Tuning an antibody against CheW

The target is a CheW protein from the archaeal family Natrialbaceae, or possibly one domain of it. CheW proteins are adaptors that link chemotaxis receptors to their signalling kinase.

Target sequence: MSTTKQTTDDLRTNVLEFALGENRYCVDIGYIAEIVDTADLTAVPNTADHVEGVMDLRGETTKIVNLRKIFGEDDGETLGSRIIVFKRKQDSKERIGWLADEVNQVREIQLQEVDTSVEGDGIAGVIRRDDDFVLWINPTDVRV

Starting antibody Fv, heavy and light variable domains: VH: EVQLQQSGAELVKAGASVKLSCPASGLTVLLDKSHWVKQRPEQGLEWIGRIKMYKGTTKFDPKFQGKATITADTSSNTAYLQLSSLTSEDTAVYYCARTWNIFTDYWGQGTTLTVSS VL: DIQMTQSSSSFSVSLGDRVTITCKATEDIKGSVAWYQQKPGSAPRLLISGASELETGVPSRFSGSGSGKDYTLSITSLQTEDVATYYCQQQRKGKWTFGGGTKLEIK

Co-folded model of the target and the binder:
Amino acid sequence: MSTTKQTTDDLRTNVLEFALGENRYCVDIGYIAEIVDTADLTAVPNTADHVEGVMDLRGETTKIVNLRKIFGEDDGETLGSRIIVFKRKQDSKERIGWLADEVNQVREIQLQEVDTSVEGDGIAGVIRRDDDFVLWINPTDVRV
Amino acid sequence: EVQLQQSGAELVKAGASVKLSCPASGLTVLLDKSHWVKQRPEQGLEWIGRIKMYKGTTKFDPKFQGKATITADTSSNTAYLQLSSLTSEDTAVYYCARTWNIFTDYWGQGTTLTVSS
Amino acid sequence: DIQMTQSSSSFSVSLGDRVTITCKATEDIKGSVAWYQQKPGSAPRLLISGASELETGVPSRFSGSGSGKDYTLSITSLQTEDVATYYCQQQRKGKWTFGGGTKLEIK
């Protein structure tokens, strides 16, 4: 009865690991357009607190989102040092970038490593490591 | 689906301590935080503090430091509020709430605490 | 710590009224505001997050607005089920602070 089909266990994907505050996160690299250093952002009036501003990247305006604020993490006094810029979703004119404190590494994960019983906006699952965990995020599902 | 079923009403003598529980079901989010909120009869809502369920770190309103202790048991997905040196000022309904982002939360039904002399 | 002040503790209202409840913070909270509805004997219910985002299942007659230190909850065409106490709440820096509440009462 409990036989697990191995086809799903063979599925692998590459994720970028990054840090926000005390927590580690990852996102499928297929969503990522580029990673840039954080530069001066242009503040935009009447935007949500978690929208830190906009940045022009090669003639395209990118909205910069602070996920620490969305997830209710303690927001530090300084912005993260990196921005993860995502590929444009369908005919959207607006690109989105996330501030990250550190961008660590790309690694391959197997789907069987992922505990998908975790629920929450944008959280696709969790990958447990020895004494820590990595939250796998689907950027298309993060409410901003 | 997500349900917070708080422990039942308590009648406790002044000077004693009490520990209230807030188990959650249908919720397995590691960014989850548990907040505790006090409401005295015919009064407003007062935030007591919160705990990050997995990390164990807490923050409190200054007026509850020394009065309240908040703990979590991740294996049972339960948050606890302990109140010490109870006085009549502690007679209230105590709510727990769970949240992992700024857009959603889930509330328990409240636990009525009555402190008798 | 940030304090939140609701200017009125109660309003006498009639069905169909437009009701506006205001809330003022002691410092700029950059839209980190939620609005809650509470009926007697029940837990608070989240209505609006992020100053203006309506929670799923909340009637469209509710709306929120504001920026900086000043925030507003509006109810258009008041219904019987809207008679309740309403609280604003700030969420900056991992802490919550509630306003004193505003009770709506039918004339």
């Amino acid at each position: 009865m409990s036989t697990t089909k191995q086809t799903t266990d063979d599925l692998r994907t590459n994720v970028l690991e990054f840090a926000l505050g005390e927590n580690r996160y990852c996102v499928d690299i297929g969503y990522i357009a580029e990673i840039v250093d954080t530069a001066d952002l242009t503040a935009v009036p009447n935007t949500a607190d978690h929208v830190e501003g906009v940045m022009d990247l090669r003639g395209e305006t990118t909205k910069i989102v602070n996920l620490r604020k969305i997830f209710g993490e303690d927001d530090g006094e300084t912005l993260g040092s990196r921005i993860i810029v995502f590929k444009r979703k369908q005919d959207s004119k607006e690109r989105i970038g996330w501030l990250a404190d550190e961008v660590n590494q790309v690694r391959e994960i197997q789907l069987q490593e992922v505990d998908t019983s975790v629920e929450g906006d944008g959280i696709a699952g969790v990958i447990r490591r020895d004494d820590d965990f990595v939250l796998w995020i689907n950027p298309t599902d993060v409410r901003v | 689906e997500v349900q917070l079923q708080q422990s039942g009403a308590e009648l406790v003598k002044a000077g004693a301590s009490v520990k209230l529980s807030c188990p959650a079901s249908g919720l397995t989010v590691l960014l989850d935080k548990s907040h505790w909120v006090k409401q005295r009869p015919e009064q407003g809502l007062e935030w007591i503090g919160r705990i990050k369920m997995y990390k164990g770190t807490t923050k409190f309103d200054p007026k509850f430091q020394g009065k309240a202790t908040i703990t979590a048991d991740t294996s049972s997905n339960t948050a606890y509020l302990q109140l010490s040196s109870l006085t009549s000022e502690d007679t209230a309904v105590y709510y727990c709430a769970r949240t992992w982002n700024i857009f959603t939360d889930y509330w328990g039904q409240g636990t009525t605490l009555t402190v008798s002399s | 710590d940030i304090q939140m002040t609701q200017s009125s503790s109660s309003f006498s209202v009639s069905l169909g009224d437009r009701v506006t409840i205001t809330c003022k913070a002691t410092e700029d909270i950059k839209g980190s505001v939620a609005w809650y509805q509470q009926k007697p004997g029940s837990a608070p219910r989240l209505l609006i997050s992020g100053a203006s985002e309506l929670e799923t299942g909340v009637p469209s007659r509710f709306s929120g607005s504001g920026s900086g230190k000043d925030y507003t909850l509006s109810i258009t065409s008041l219904q019987t089920e809207d008679v309740a106490t309403y609280y604003c709440q700030q969420q900056r820096k991992g802490k919550w602070t509630f306003g004193g509440g505003t009770k709506l009462e039918i004339k």

The site on CheW spans a helical stretch from K69 to F71, strands carrying V126, F133 and L135, several acidic loops, and the tail around R143. All structures and binding effects here are computed, and none has been measured. Residues are numbered sequentially along each chain, with no antibody numbering scheme. Each mutant is compared with the template, the best design up to that point.

Heavy-chain F103, in CDR-H3, rests against CheW's I70 and R143. If an F103W mutant were built, would it bind better than the template?

Prediction: Probably not; they would be even. Tryptophan keeps those contacts and also reaches the target's H50, but the extra surface brings no clear benefit in this setting. The template stays.

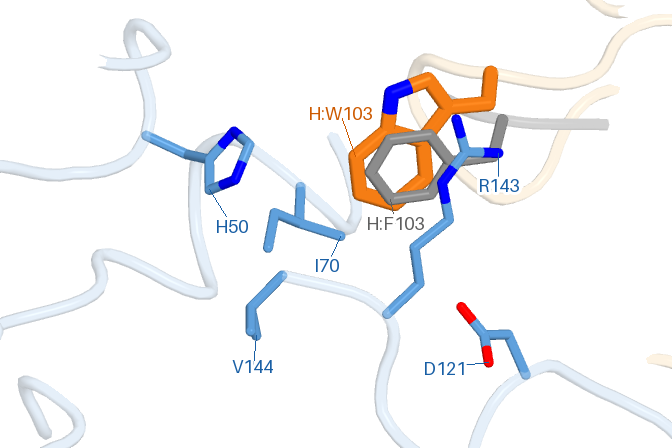
Heavy-chain F103W near CheW's H50, I70 and R143, with the old side chain gray, the new one orange and target residues blue. Throughout, dashed lines are the polar contacts of just the one model drawn; the text goes by what most predictions agree on, which may be fewer bonds.

Heavy-chain K52 forms a salt bridge with the target's E73, light-chain K30 lies against D49, and light-chain K93 grazes D74 and D75. Would binding be better or worse after heavy-chain K52L plus light-chain K30W and K93G?

Prediction: Worse, apparently, and the template is kept. The mutant cannot be placed reliably on CheW, so its contacts are unknown. Removing three positive charges facing acidic loops is a plausible cause, though no single mutation can be blamed.

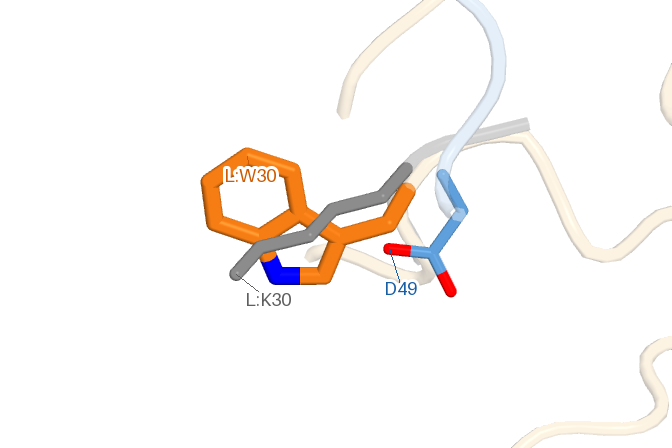
Light-chain K30W beside CheW's D49, with the mutant laid onto the template's pose.

Light-chain R92, in CDR-L3, pairs with the target's D49 but also sits near the positively charged K69. Does R92G improve affinity?

Prediction: No, affinity is steady, so nothing is carried forward. Glycine makes no lasting contact. Perhaps losing the attraction to D49 is offset by relieving the repulsion from K69.

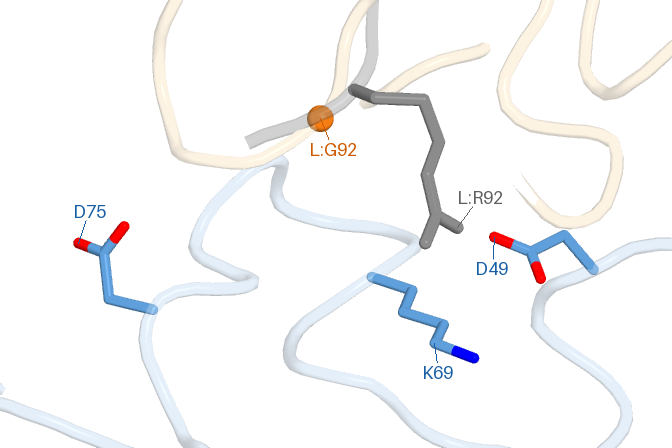
Light-chain R92G near CheW's D49, K69 and D75.

Heavy-chain L30, in CDR-H1, sits on the target's hydrophobic V126, F133 and L135. Does L30D damage binding?

Prediction: It doesn't; binding is stable, and the template stands. Aspartate still touches V126 and F133, gives up L135, and forms a salt bridge with the target's R128. That pairing may pay for putting a charge beside a greasy patch.

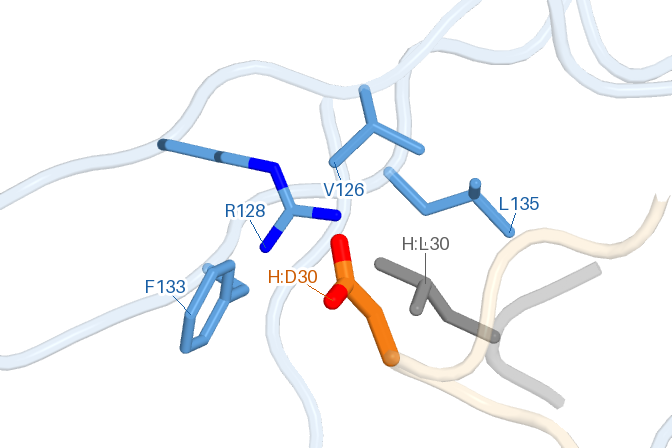
Heavy-chain L30D among CheW's V126, R128, F133 and L135.

In the heavy chain, G26 has no regular contact with CheW, Y54 just brushes F133, and F103 meets I70 and R143. Does binding get worse or better with G26D, Y54T and F103M together?

Prediction: Much worse, most likely, so all three are dropped. No dependable pose emerges. The mutant loses two aromatic rings and a glycine that may help shape CDR-H1, but these effects cannot be separated.

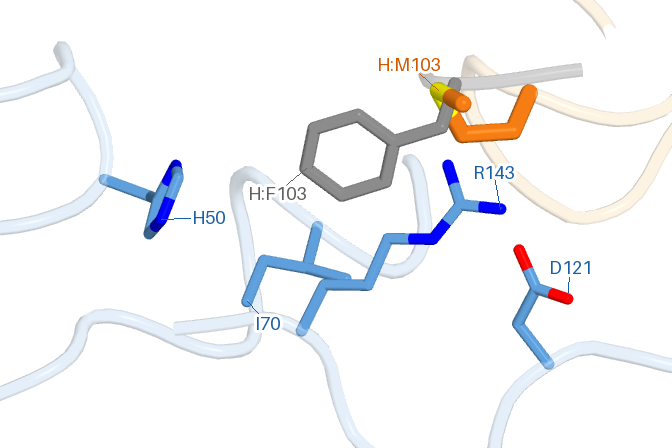
Heavy-chain F103M near CheW's H50, I70 and R143.

Light-chain E55, in CDR-L2, makes only glancing contact with the target's R143. How does E55G change affinity?

Prediction: It probably leaves it unchanged, and the template remains. Glycine sits clear of CheW, while heavy-chain W100 picks up contacts with F71 and I123 to no evident advantage. The glutamate seems to contribute little.

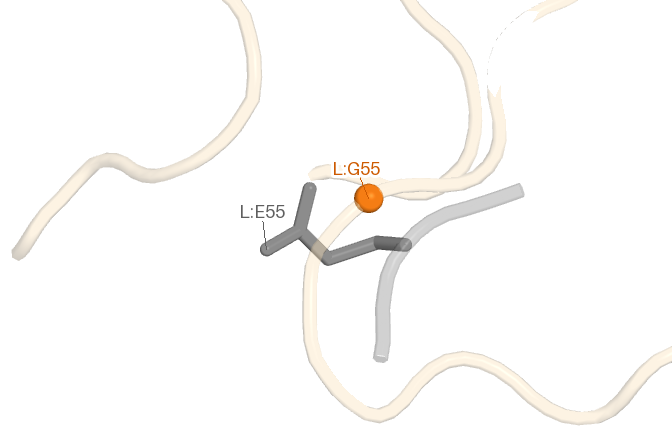
Light-chain E55G, with the old binder laid onto the new pose and no target residue close enough to draw.

Back at light-chain R92, between the target's D49 and K69, would an R92A mutant beat the template?

Prediction: Probably not; the two would be level, and arginine stays. Like glycine, alanine has no persistent contact with CheW. Together these mutants suggest that the arginine adds little overall, despite its salt bridge.

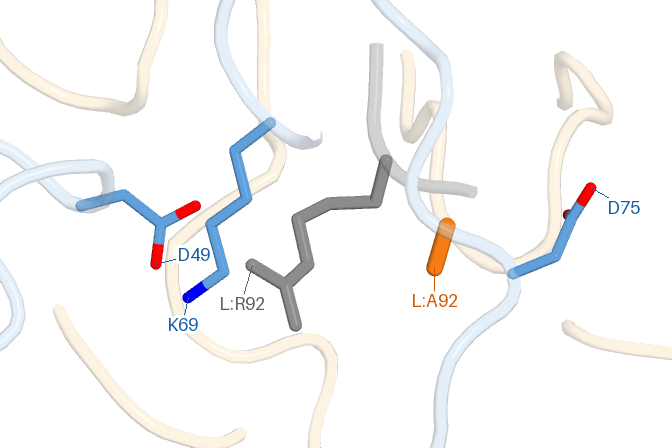
Light-chain R92A near CheW's D49, K69 and D75.

Heavy-chain L31, in CDR-H1, nestles against the target's N23, F71 and L135. Would the antibody bind better or worse after L31I?

Prediction: Better, and this mutant becomes the template. Isoleucine keeps F71 and L135 and trades polar N23 for F133. Branching closer to the backbone, it may fit this hydrophobic patch more snugly. Elsewhere, heavy-chain K59 pairs with the target's D75 and heavy-chain W100 reaches F71 and I123, while heavy-chain L30 lets go of L135.

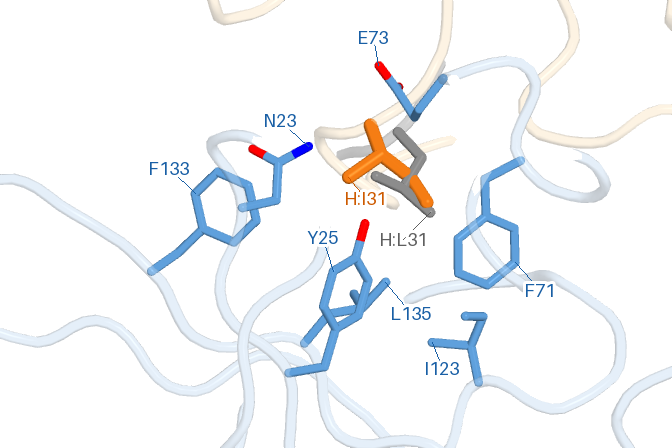
Heavy-chain L31I among CheW's N23, F71, F133 and L135.

Heavy-chain K55, in CDR-H2, leans on the target's E22 in the current template. Does K55R improve affinity?

Prediction: Yes, affinity improves, and K55R joins L31I in the template. Arginine still lies against E22, but also hydrogen-bonds to its backbone and to N23, and forms a salt bridge with D132. Its broad guanidinium group can engage several partners at once, which probably suits this polar, acidic corner.

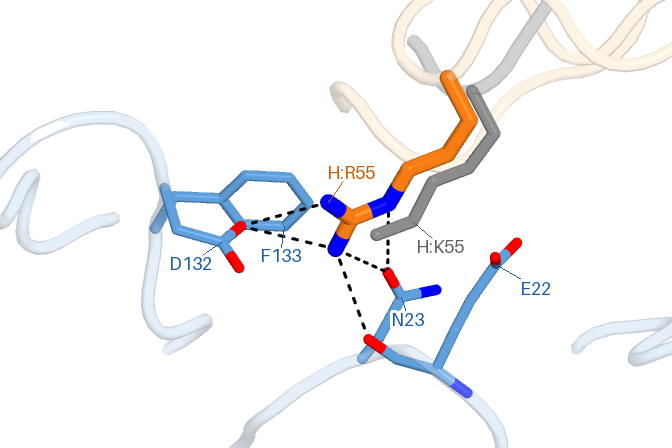
Heavy-chain K55R beside CheW's E22, N23 and D132.

Heavy-chain L30 now touches the target's V126 and F133, heavy-chain F103 touches H50, I70 and R143, and light-chain G31 skims D49. Does combining heavy-chain L30I and F103W with light-chain G31K damage binding?

Prediction: It doesn't; binding improves, and all three enter the template. Isoleucine keeps the leucine's partners. Tryptophan shifts off I70 to cover H50, R143 and V144, and hydrogen-bonds to the R143 backbone. The new lysine bonds to the backbone of the target's N46, a residue that light-chain framework S67 now bonds to as well. Either new foothold could help, but this mutant alone cannot divide the credit.

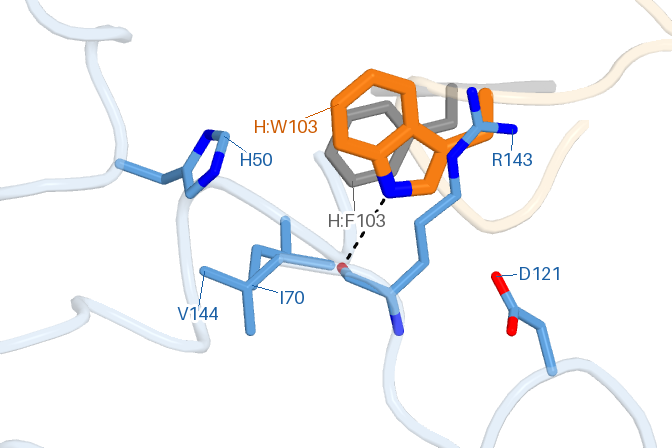
Heavy-chain F103W near CheW's H50, R143 and V144.

Heavy-chain K33 hydrogen-bonds to the backbone of the target's F71 and pairs with E73. Does binding get worse or better with K33H?

Prediction: Most likely neither, so lysine stays. Histidine loses both interactions and simply rests on G72. New hydrogen bonds from heavy-chain T28 and T57, to the target's E119 backbone and E22 respectively, may compensate.

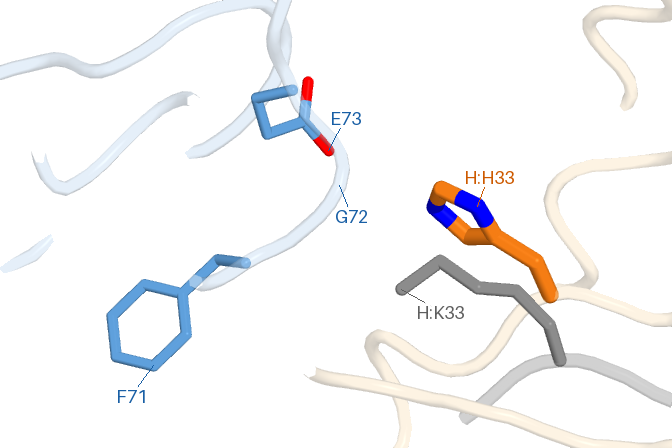
Heavy-chain K33H beside CheW's F71, G72 and E73.

Heavy-chain W103 covers the target's H50, R143 and V144 and bonds to the R143 backbone. How does the reversion W103F change affinity?

Prediction: It probably lowers it, so tryptophan is retained. Phenylalanine touches only R143 and lacks the ring NH needed for a hydrogen bond. Light-chain bonds to the target's D49 backbone and N46 also disappear. This isolates tryptophan as useful here, although it made no clear difference in the starting design. Its value seems to depend on the other mutations allowing it to settle against CheW's tail.

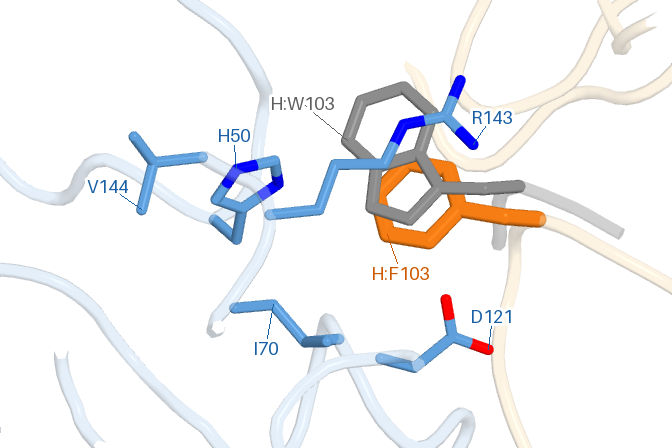
Heavy-chain W103F near CheW's H50, R143 and V144.

Heavy-chain N101, in CDR-H3, touches the target's F71 and hydrogen-bonds to D121. Would an N101I mutant outdo the template?

Prediction: Probably not; it would fall far short, and asparagine stays. Isoleucine touches both residues but offers D121 no hydrogen bond. Nearby, heavy-chain W103 loses its hold on H50 and R143. A nonpolar group against a carboxylate, together with an unsettled loop, could explain so large a drop.

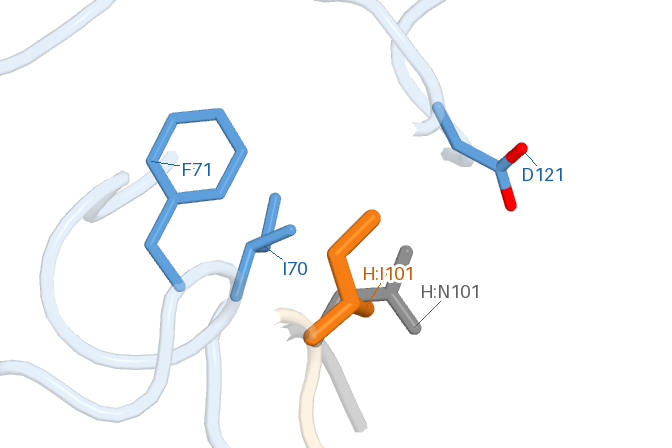
Heavy-chain N101I near CheW's I70, F71 and D121.

Heavy-chain L27, in CDR-H1, has no consistent contact with CheW. Would binding be better or worse after L27R?

Prediction: Neither, it should be similar, and the template is unchanged. Arginine reaches the target's S117 and hydrogen-bonds to its backbone. At the rim of the site, such a bond may do little more than replace one with water.

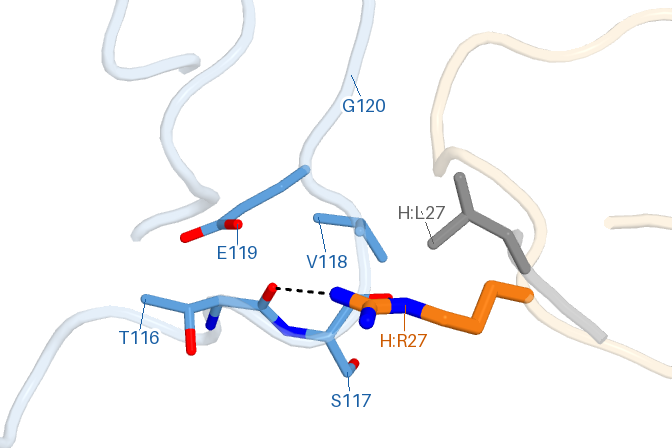
Heavy-chain L27R beside CheW's loop from T116 to G120.

Heavy-chain K52 now pairs with the target's E22 and E73, heavy-chain Y54 rests on F133, and light-chain G94 grazes D74. Do heavy-chain K52M and Y54I plus light-chain G94Y improve affinity?

Prediction: No, affinity drops sharply, and none is kept. Methionine touches E73 but cannot form salt bridges, isoleucine still meets F133, and tyrosine only brushes G72 and D74. The light chain's grip on N46 also loosens. The lost charge is a reasonable suspect, but K52 was never changed alone.

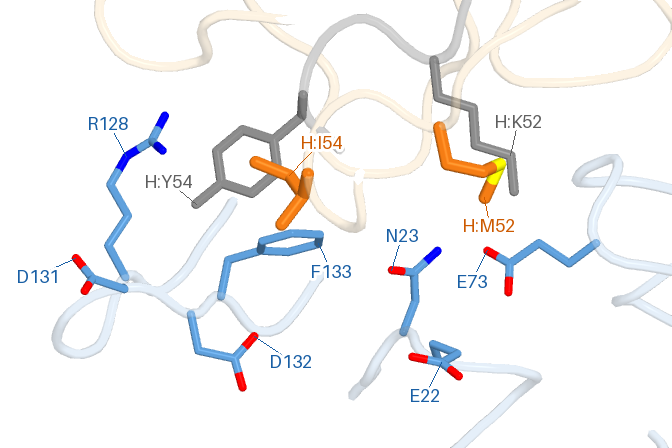
Heavy-chain K52M and Y54I near CheW's E22, E73 and F133.

The best design carries heavy-chain L30I, L31I, K55R and F103W with light-chain G31K. Its interface is modelled with confidence, and it is predicted to bind far better than the starting antibody.

Final sequence: VH: EVQLQQSGAELVKAGASVKLSCPASGLTVIIDKSHWVKQRPEQGLEWIGRIKMYRGTTKFDPKFQGKATITADTSSNTAYLQLSSLTSEDTAVYYCARTWNIWTDYWGQGTTLTVSS VL: DIQMTQSSSSFSVSLGDRVTITCKATEDIKKSVAWYQQKPGSAPRLLISGASELETGVPSRFSGSGSGKDYTLSITSLQTEDVATYYCQQQRKGKWTFGGGTKLEIK

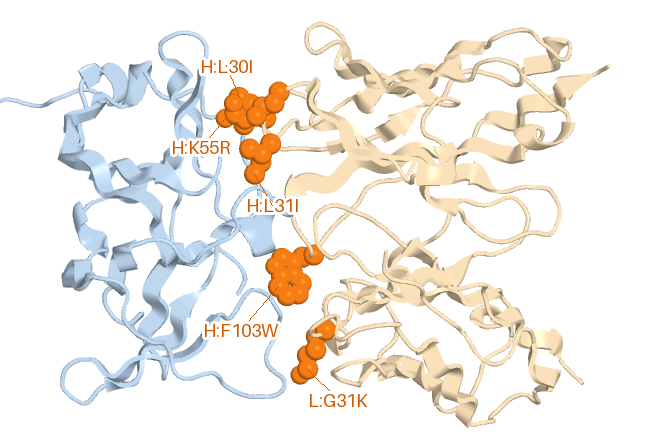
The final complex, with CheW pale blue, the antibody pale orange and side chains that differ from the start as orange spheres.

So what does CheW want from a binder? The predictions favor a branched hydrophobic side chain at heavy-chain 31, with isoleucine preferred to leucine against the target's F71, F133 and L135. Neighbouring heavy-chain 30 is more tolerant. They favor arginine at heavy-chain 55 for the target's E22, N23 and D132. In CDR-H3, they favor asparagine at 101 to bond with D121, and tryptophan at 103 where it can reach the R143 backbone, while heavy-chain I102 holds the target's I70 backbone. Lysines at heavy-chain 52 and light-chain 31 also look well suited, though neither was tested alone.

Light-chain 55 and 92 and heavy-chain 27 and 33 accept the substitutions tried with little predicted effect. The changes to avoid are a hydrophobic replacement at heavy-chain 101, a return to phenylalanine at 103 and, less certainly, combinations that remove lysines facing the acidic loops or replace heavy-chain Y54.